# Designing an antibody Fv against pyrroline-5-carboxylate reductase

The starting design is an antibody Fv modelled against a largely hydrophobic patch of strands and neighboring helices on pyrroline-5-carboxylate reductase from Flavobacteriaceae.

Target: MKVLVIGAGNMGLTYAEGMSKSKLLKKKNIMVLDKSEEKLQALHKIAHFDAFDALEDCVPKADIIFVAVKPYHAEDVFKSIQALVKPQQIIISIMQV

Starting design: VH: EVQLQQSGAELVRPGALVKLSCKASGFTFSRSIMHWVKQRPEQGLEWIGRIFIIIDSIIYDPKFQGKASITADTSSNTAYLQLSSLTSEDTAVYYCARPLDLVSVFYLGYWGQGTSVTVSS VL: DIQMTQSPASLSVSVGETVTITCRASENIYNVLAWYQQKQGKSPQLLVYAASKLADGVPSRFSGSGSGTQYSLKINSLQSEDFGNYYCQHGDFLSPWTFGGGTKLEIK

Structure prediction before any mutation:
Amino acid sequence: MKVLVIGAGNMGLTYAEGMSKSKLLKKKNIMVLDKSEEKLQALHKIAHFDAFDALEDCVPKADIIFVAVKPYHAEDVFKSIQALVKPQQIIISIMQV
Amino acid sequence: EVQLQQSGAELVRPGALVKLSCKASGFTFSRSIMHWVKQRPEQGLEWIGRIFIIIDSIIYDPKFQGKASITADTSSNTAYLQLSSLTSEDTAVYYCARPLDLVSVFYLGYWGQGTSVTVSS
Amino acid sequence: DIQMTQSPASLSVSVGETVTITCRASENIYNVLAWYQQKQGKSPQLLVYAASKLADGVPSRFSGSGSGTQYSLKINSLQSEDFGNYYCQHGDFLSPWTFGGGTKLEIK
């Protein structure tokens, strides 16, 4: 079971950390995506999660996708993943402000 | 049609255990999230907990830790709420509820009809 | 945990009046707020989600507003079928959910 969190803001990281404490999910099963170089550097420093900056490298690998971006980015994210997602994938929006 | 059909009313003794059911239809049960809500008169609605079914991830309100046990059976499309060590404080209507959808996941769009539990002294 | 303080606890009004019910959160909830209507003997029904979006089938006389810690439900031109109980709610994916204490709306 692989989980992708799109957005590494404070709430996105909180959800990734919270889910990593589940019996069914381990840190190696949690991918985090952000296009910000600052946030990617922070992710590499904690060395918990598989970090990505390109949707095509992580979206196809996920079973469950959490969209953890601010509302004004969410439409663009949904458009960008539309061509990458498969019918069996579960997409959950965790809107951040 | 999304439907949540709950089990019938329960009259139980103090100290007993009861298991309430919520049978789902009209959506893919295994991919969903089920919530349980308690309602006593004058205290309004109380959130008990929820299960994200596909990963078996359960969260309880601390007030219900040790009192409530939430499970789901994907073969029967049924969610369960078990209440143990019943007291008069457990006399209430219990609802199951589902999010509006997974992009509006914080809002309960679909509710069962409720199950009345009466704990007699 | 986040507390939701709902007011008033009860309200006695006449058909045709305008009603405002408020909900205050103990911290910023970023518009993650719902309003529910519950008529006597029935299950709750979602009226408003994301602070201001009407659920399908909800009459336009209902409206939600607010931001930060302060939120309101407004009912314009109250109808006889609007009497009952109203609850606000905040939720998070990994934390307990919270309902407001409720508002009983009665006919005067």

Binder residues are marked heavy or light and numbered sequentially along each chain; unmarked residues are the target's. Heavy Leu102 pairs backbone to backbone with Ser93, while heavy Phe52, heavy Val105 and light Phe93 gather around Ile92. Heavy Arg31 and light Asp92 add hydrogen bonds. Every structure and effect on binding described here comes from computational prediction, not measurement.

1. What happens with heavy I55L+V103I, where the old side chains touch Met1 and Ser93, respectively? Predicted binding is improved, and this becomes the running best. Heavy Leu55 lies against Leu25 and Ile64, while heavy Ile103 keeps Ser93 and reaches Phe78. Fuller hydrophobic packing probably helps, though either mutation could be responsible.

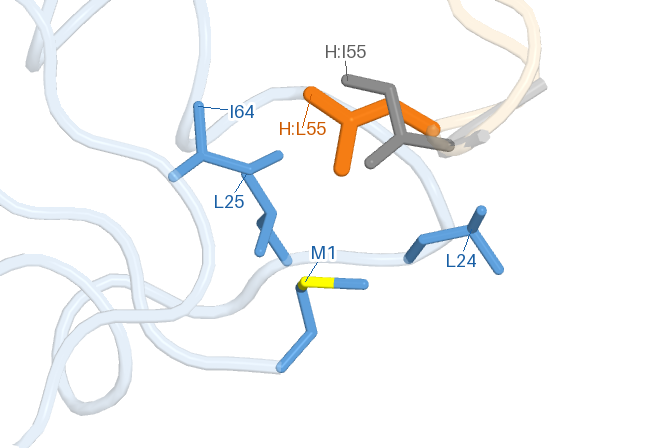
Heavy I55L, with the old side chain gray, the new one orange, and target Met1, Leu24, Leu25 and Ile64 blue. In every panel, a dashed line is a polar contact in that particular model; a bond that most other predictions lack is treated as absent in the text.

2. How does light L94R fare, replacing a leucine that rests on Tyr15? It is predicted to weaken binding greatly and is dropped. No reliable pose emerges, but a long, charged side chain plausibly suits this nonpolar contact poorly.

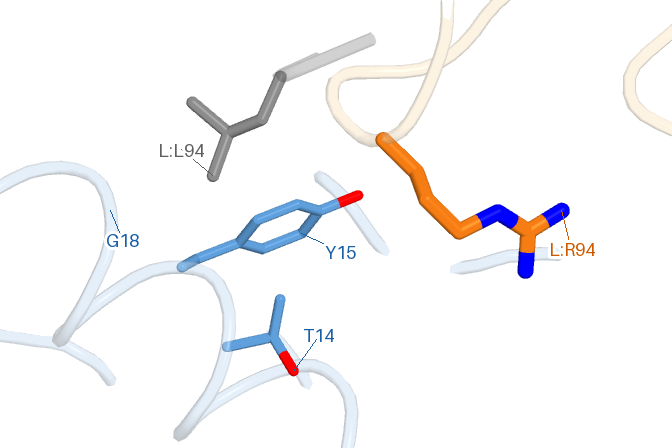
Light L94R, laid onto the earlier design's pose, with target Thr14, Tyr15 and Gly18.

3. What about light Y30S+D92G+F93L? Light Tyr30 touches Gln96, light Asp92 hydrogen-bonds to Tyr15, and light Phe93 contacts Tyr15, Phe66, Ile92 and Ile94. The result is a large predicted loss, so the running best stands. The variant cannot be placed confidently; shrinking all these side chains may remove too much of the light chain's contact surface.

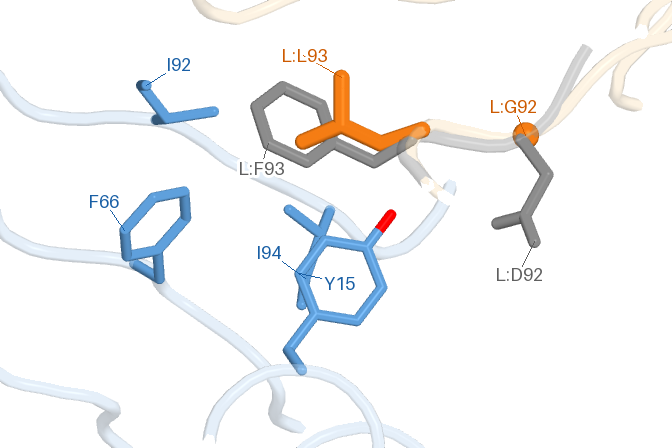
Light F93L+D92G with target Tyr15, Phe66, Ile92 and Ile94.

4. What does heavy V105N+F106H+G109A do, when the valine touches Ile92, the phenylalanine Ile94, and the glycine nothing consistently? It is expected to enhance affinity and is carried forward. Heavy Asn105 hydrogen-bonds to the Ser93 backbone, heavy His106 grazes Ser93 and Met95, and heavy Ala109 has no steady contact. The new bond may secure the strand pairing, although nearby packing also changes and no mutation is isolated.

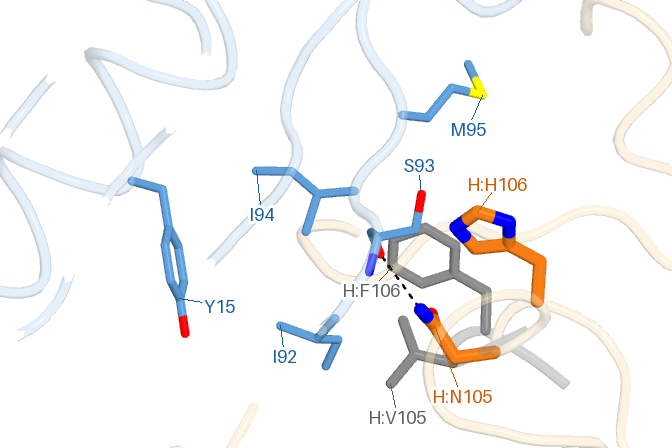
Heavy F106H+V105N with target Tyr15 and Ile92 through Met95.

5. Heavy Leu55 now sits against Ile64 and Phe66, and light Asp92 against Met95, so what follows from heavy L55Y + light D92S? Predicted binding is sharply reduced, and both are discarded. Without a dependable pose the cause is uncertain, though tyrosine may be too bulky or polar for the leucine's site.

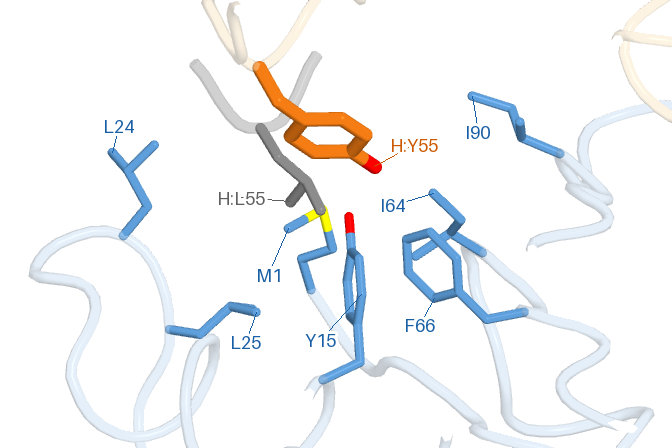
Heavy L55Y amid target residues including Leu25, Ile64 and Phe66.

6. How does heavy R31L+F52L compare? The arginine hydrogen-bonds to the backbone of Gln88 and Gln89 and touches Ile90; the phenylalanine meets Phe66 and Ile92. A large predicted loss rules the pair out. The leucines keep those packing partners, but the hydrogen bonds vanish and the pose shifts, with heavy Ile54 leaving Ile90 and heavy Leu55 leaving Ile64. Either original residue may help position the heavy chain.

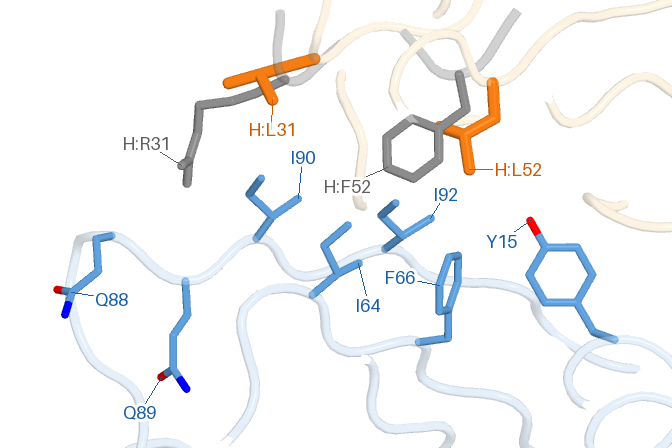
Heavy F52L+R31L near target Phe66, Gln88, Gln89, Ile90 and Ile92.

7. What comes of heavy D56S + light I29T, at residues that just brush Leu24 and Met95, respectively? Predicted binding is essentially unchanged, and the running best stays. The replacements make the same faint contacts, suggesting some tolerance at these peripheral positions.

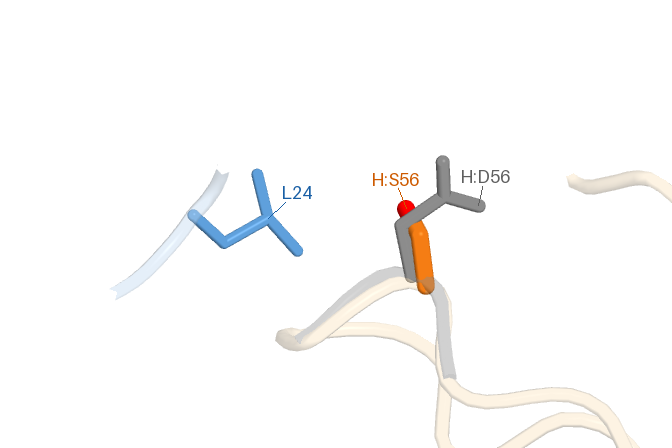
Heavy D56S beside target Leu24.

8. What if heavy R31Q + light H90W replaces the arginine bonded to Gln88 and Gln89 and the histidine lying on Met95? Expected affinity stays about level, and neither is kept. Heavy Gln31 retains only Ile90 and light Trp90 has no steady contact, but light Asp92 gains a hydrogen bond to the Met95 backbone, possibly compensating.

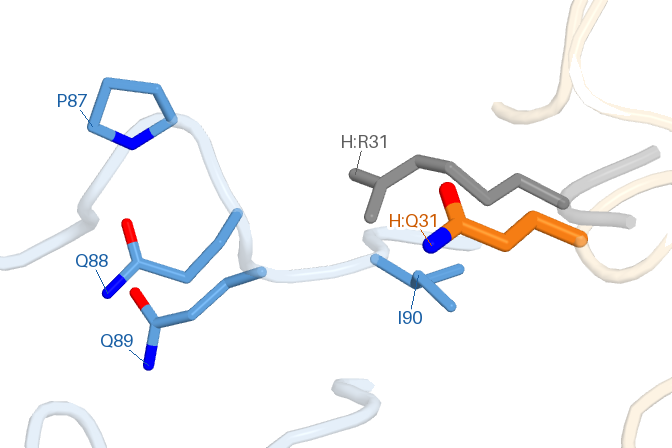
Heavy R31Q with target Pro87 through Ile90.

9. Where does heavy S57N+I103L+N105V lead? The serine skims Tyr15, the isoleucine contacts Phe78 and Ile91, and the asparagine bonds to the Ser93 backbone. There is no clear predicted change, so the running best remains. Heavy Asn57 makes no steady contact, heavy Leu103 touches Phe78 and Ser93, and heavy Val105 meets Ile92. Added packing, including heavy Leu55 on Leu25, may offset the missing bond.

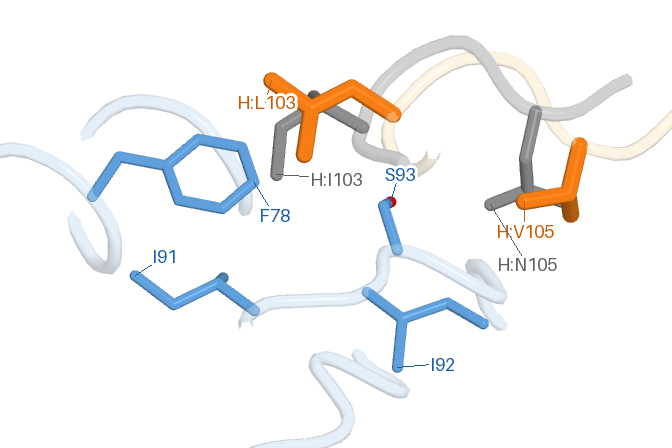
Heavy I103L+N105V with target Phe78, Ile91, Ile92 and Ser93.

10. What is the effect of heavy N105P+H106F + light V32E? The asparagine bonds to Ser93, the histidine grazes Ser93 and Met95, and the valine rests on Met95. The set is expected to reduce affinity greatly and is dropped. Heavy Phe106 reaches Ile94 and light Glu32 bonds to the Gln96 backbone, but heavy Pro105 makes only glancing contacts. Proline donates no hydrogen bond and constrains the loop, which may contribute.

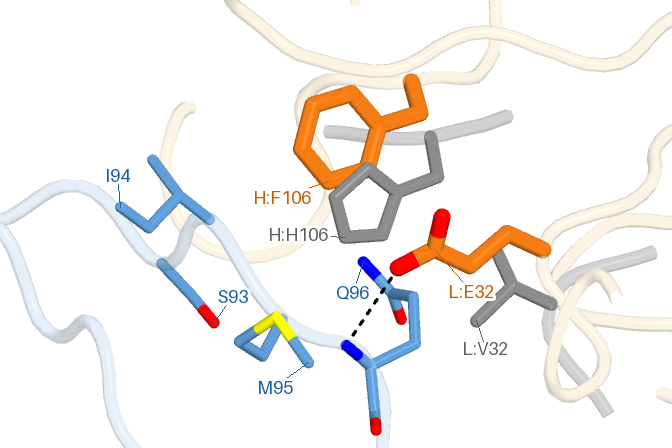
Heavy H106F + light V32E with target Ser93 through Gln96.

11. How does heavy L55F + light F93W turn out, enlarging the leucine on Ile64 and Phe66 and the phenylalanine on Tyr15, Phe66, Ile92 and Ile94? Predicted binding is reduced, and the running best holds. Heavy Phe55 adds Met1 and Leu25, but light Trp93 loses Phe66 and heavy Ile54 loses Ile90. Larger rings may disturb the fit despite new light-chain contacts elsewhere.

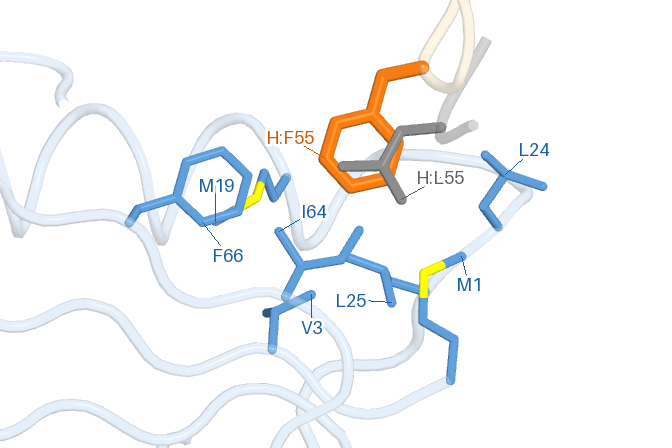
Heavy L55F amid target residues including Met1, Leu25, Ile64 and Phe66.

12. What about heavy S57Y+L102V+N105Y? The serine brushes Tyr15, the leucine touches Ile92, and both leucine and asparagine bond to the Ser93 backbone. The combination is predicted to weaken binding severely and is set aside. No trustworthy pose results; altering both strand-binding residues might disrupt the pairing.

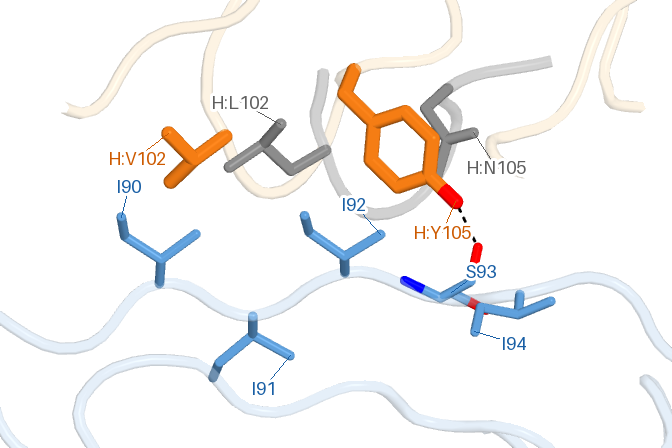
Heavy L102V+N105Y with target Ile90 through Ile94.

13. What does heavy H106F do alone, replacing the histidine that grazes Ser93 and Met95? It brings a predicted gain and becomes the running best. Heavy Phe106 settles against both residues, although heavy Ile103 loses Ile91. The nonpolar ring probably suits methionine better, and the loss in step 10 likely involved the accompanying mutations.

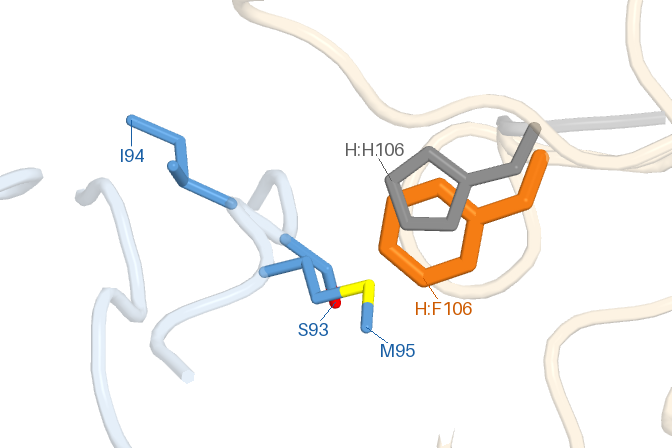
Heavy H106F with target Ser93, Ile94 and Met95.

14. How does heavy L55I fare, when the leucine contacts Leu25, Ile64 and Phe66? This reversion is expected to reduce affinity, so leucine stays. Heavy Ile55 only skims the patch, and heavy Phe106 loses Met95. The isomers are similarly hydrophobic, so shape probably matters: leucine branches farther from the backbone.

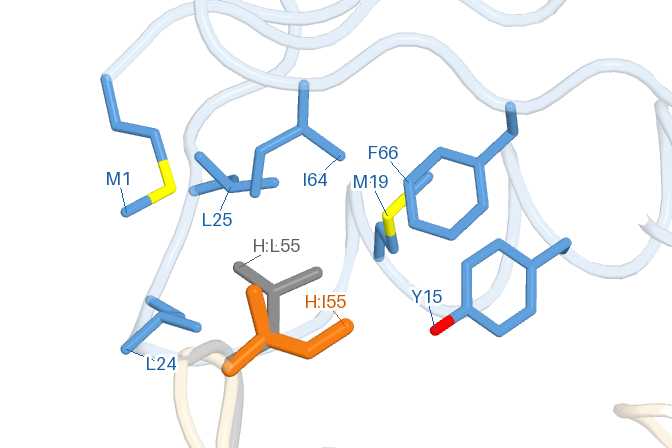
Heavy L55I amid target residues including Leu25, Ile64 and Phe66.

15. And heavy N105V alone, replacing the asparagine bonded to the Ser93 backbone? Predicted binding falls steeply, and asparagine is retained. Heavy Val105 touches Ile92, but the bond disappears, as do heavy Ile103's backbone bond to Ser93 and heavy Phe106's contact there. Asparagine seems to organize this version of the loop; step 9, with different neighbors, tolerates valine.

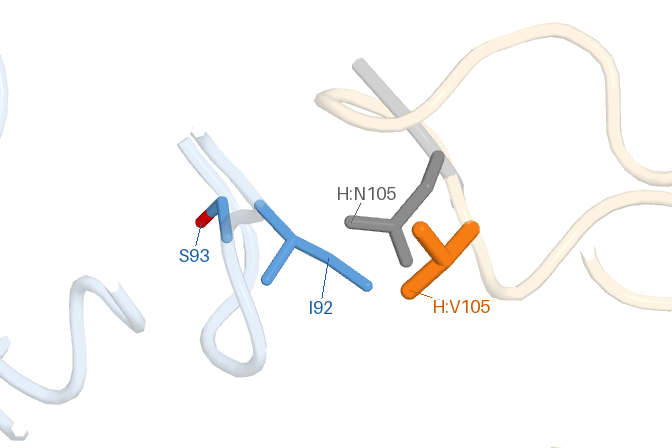
Heavy N105V with target Ile92 and Ser93.

16. What follows from heavy L55F + light I29M+H90V? The leucine contacts Leu25, Ile64 and Phe66, while the isoleucine brushes Met95 and the histidine rests on it. A predicted loss leaves the running best in place. Heavy Phe55 trades Leu25 for Met1 and Leu24, light Met29 reaches Val97, and light Val90 has no steady contact. Heavy Ile54 loses Ile90, as in step 11, suggesting that the ring displaces its neighbor.

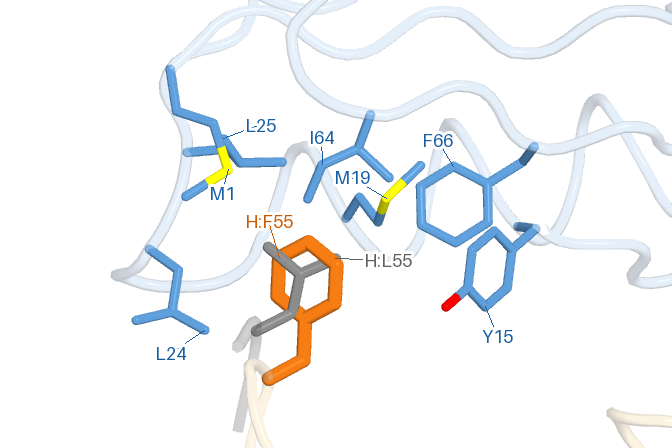
Heavy L55F amid target residues including Met1, Leu24, Ile64 and Phe66.

17. What happens with heavy N105F + light I29F, replacing the asparagine bonded to Ser93 and the isoleucine grazing Met95? Expected affinity is greatly reduced, and the pair is discarded. No convincing pose is available to explain it, though added bulk and the loss of the amide are plausible causes.

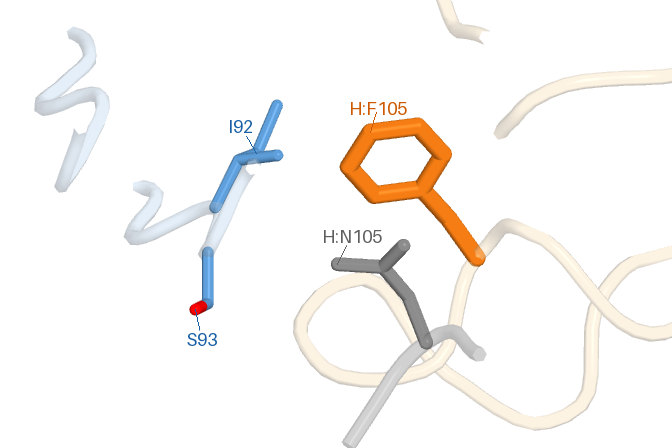
Heavy N105F with target Ile92 and Ser93.

The overall best is the design from step 13, carrying heavy I55L+V103I+V105N+G109A. Its predicted binding is far better than the starting design's, and its interface is modelled with moderate confidence.

Final design: VH: EVQLQQSGAELVRPGALVKLSCKASGFTFSRSIMHWVKQRPEQGLEWIGRIFIILDSIIYDPKFQGKASITADTSSNTAYLQLSSLTSEDTAVYYCARPLDLISNFYLAYWGQGTSVTVSS VL: DIQMTQSPASLSVSVGETVTITCRASENIYNVLAWYQQKQGKSPQLLVYAASKLADGVPSRFSGSGSGTQYSLKINSLQSEDFGNYYCQHGDFLSPWTFGGGTKLEIK

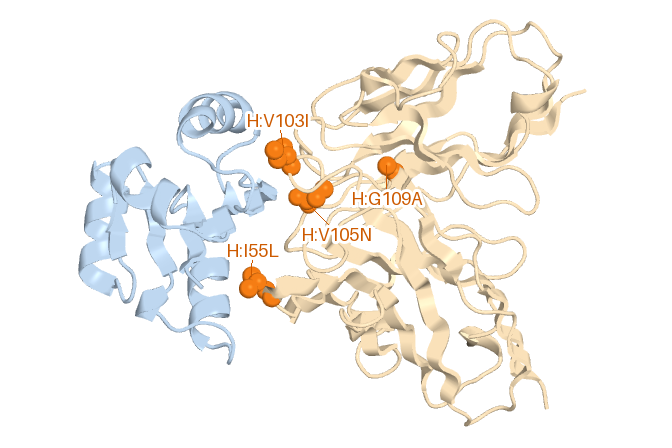
The final complex, with the target pale blue, the binder pale orange, and side chains that differ from the start as orange spheres.

What does this target want from a binder? The predictions favor hydrogen bonds to Ser93 surrounded by well-fitted hydrophobic side chains. Heavy Leu102 and heavy Ile103 bond through their backbones, and heavy Asn105 adds a small polar side chain. Single mutations support that asparagine, heavy Phe106 against Met95, heavy Leu55 against Leu25, Ile64 and Phe66, and nonpolar light Leu94 beside Tyr15. Evidence for the aromatic heavy Phe52 and light Phe93, both on Phe66 and Ile92, comes only from combined mutations.

The predictions disfavor arginine at light 94, isoleucine at heavy 55 and, in the final loop, valine at heavy 105. Aromatic rings at heavy 55 or 105 and proline at heavy 105 also appear best avoided, though each occurs only alongside other mutations.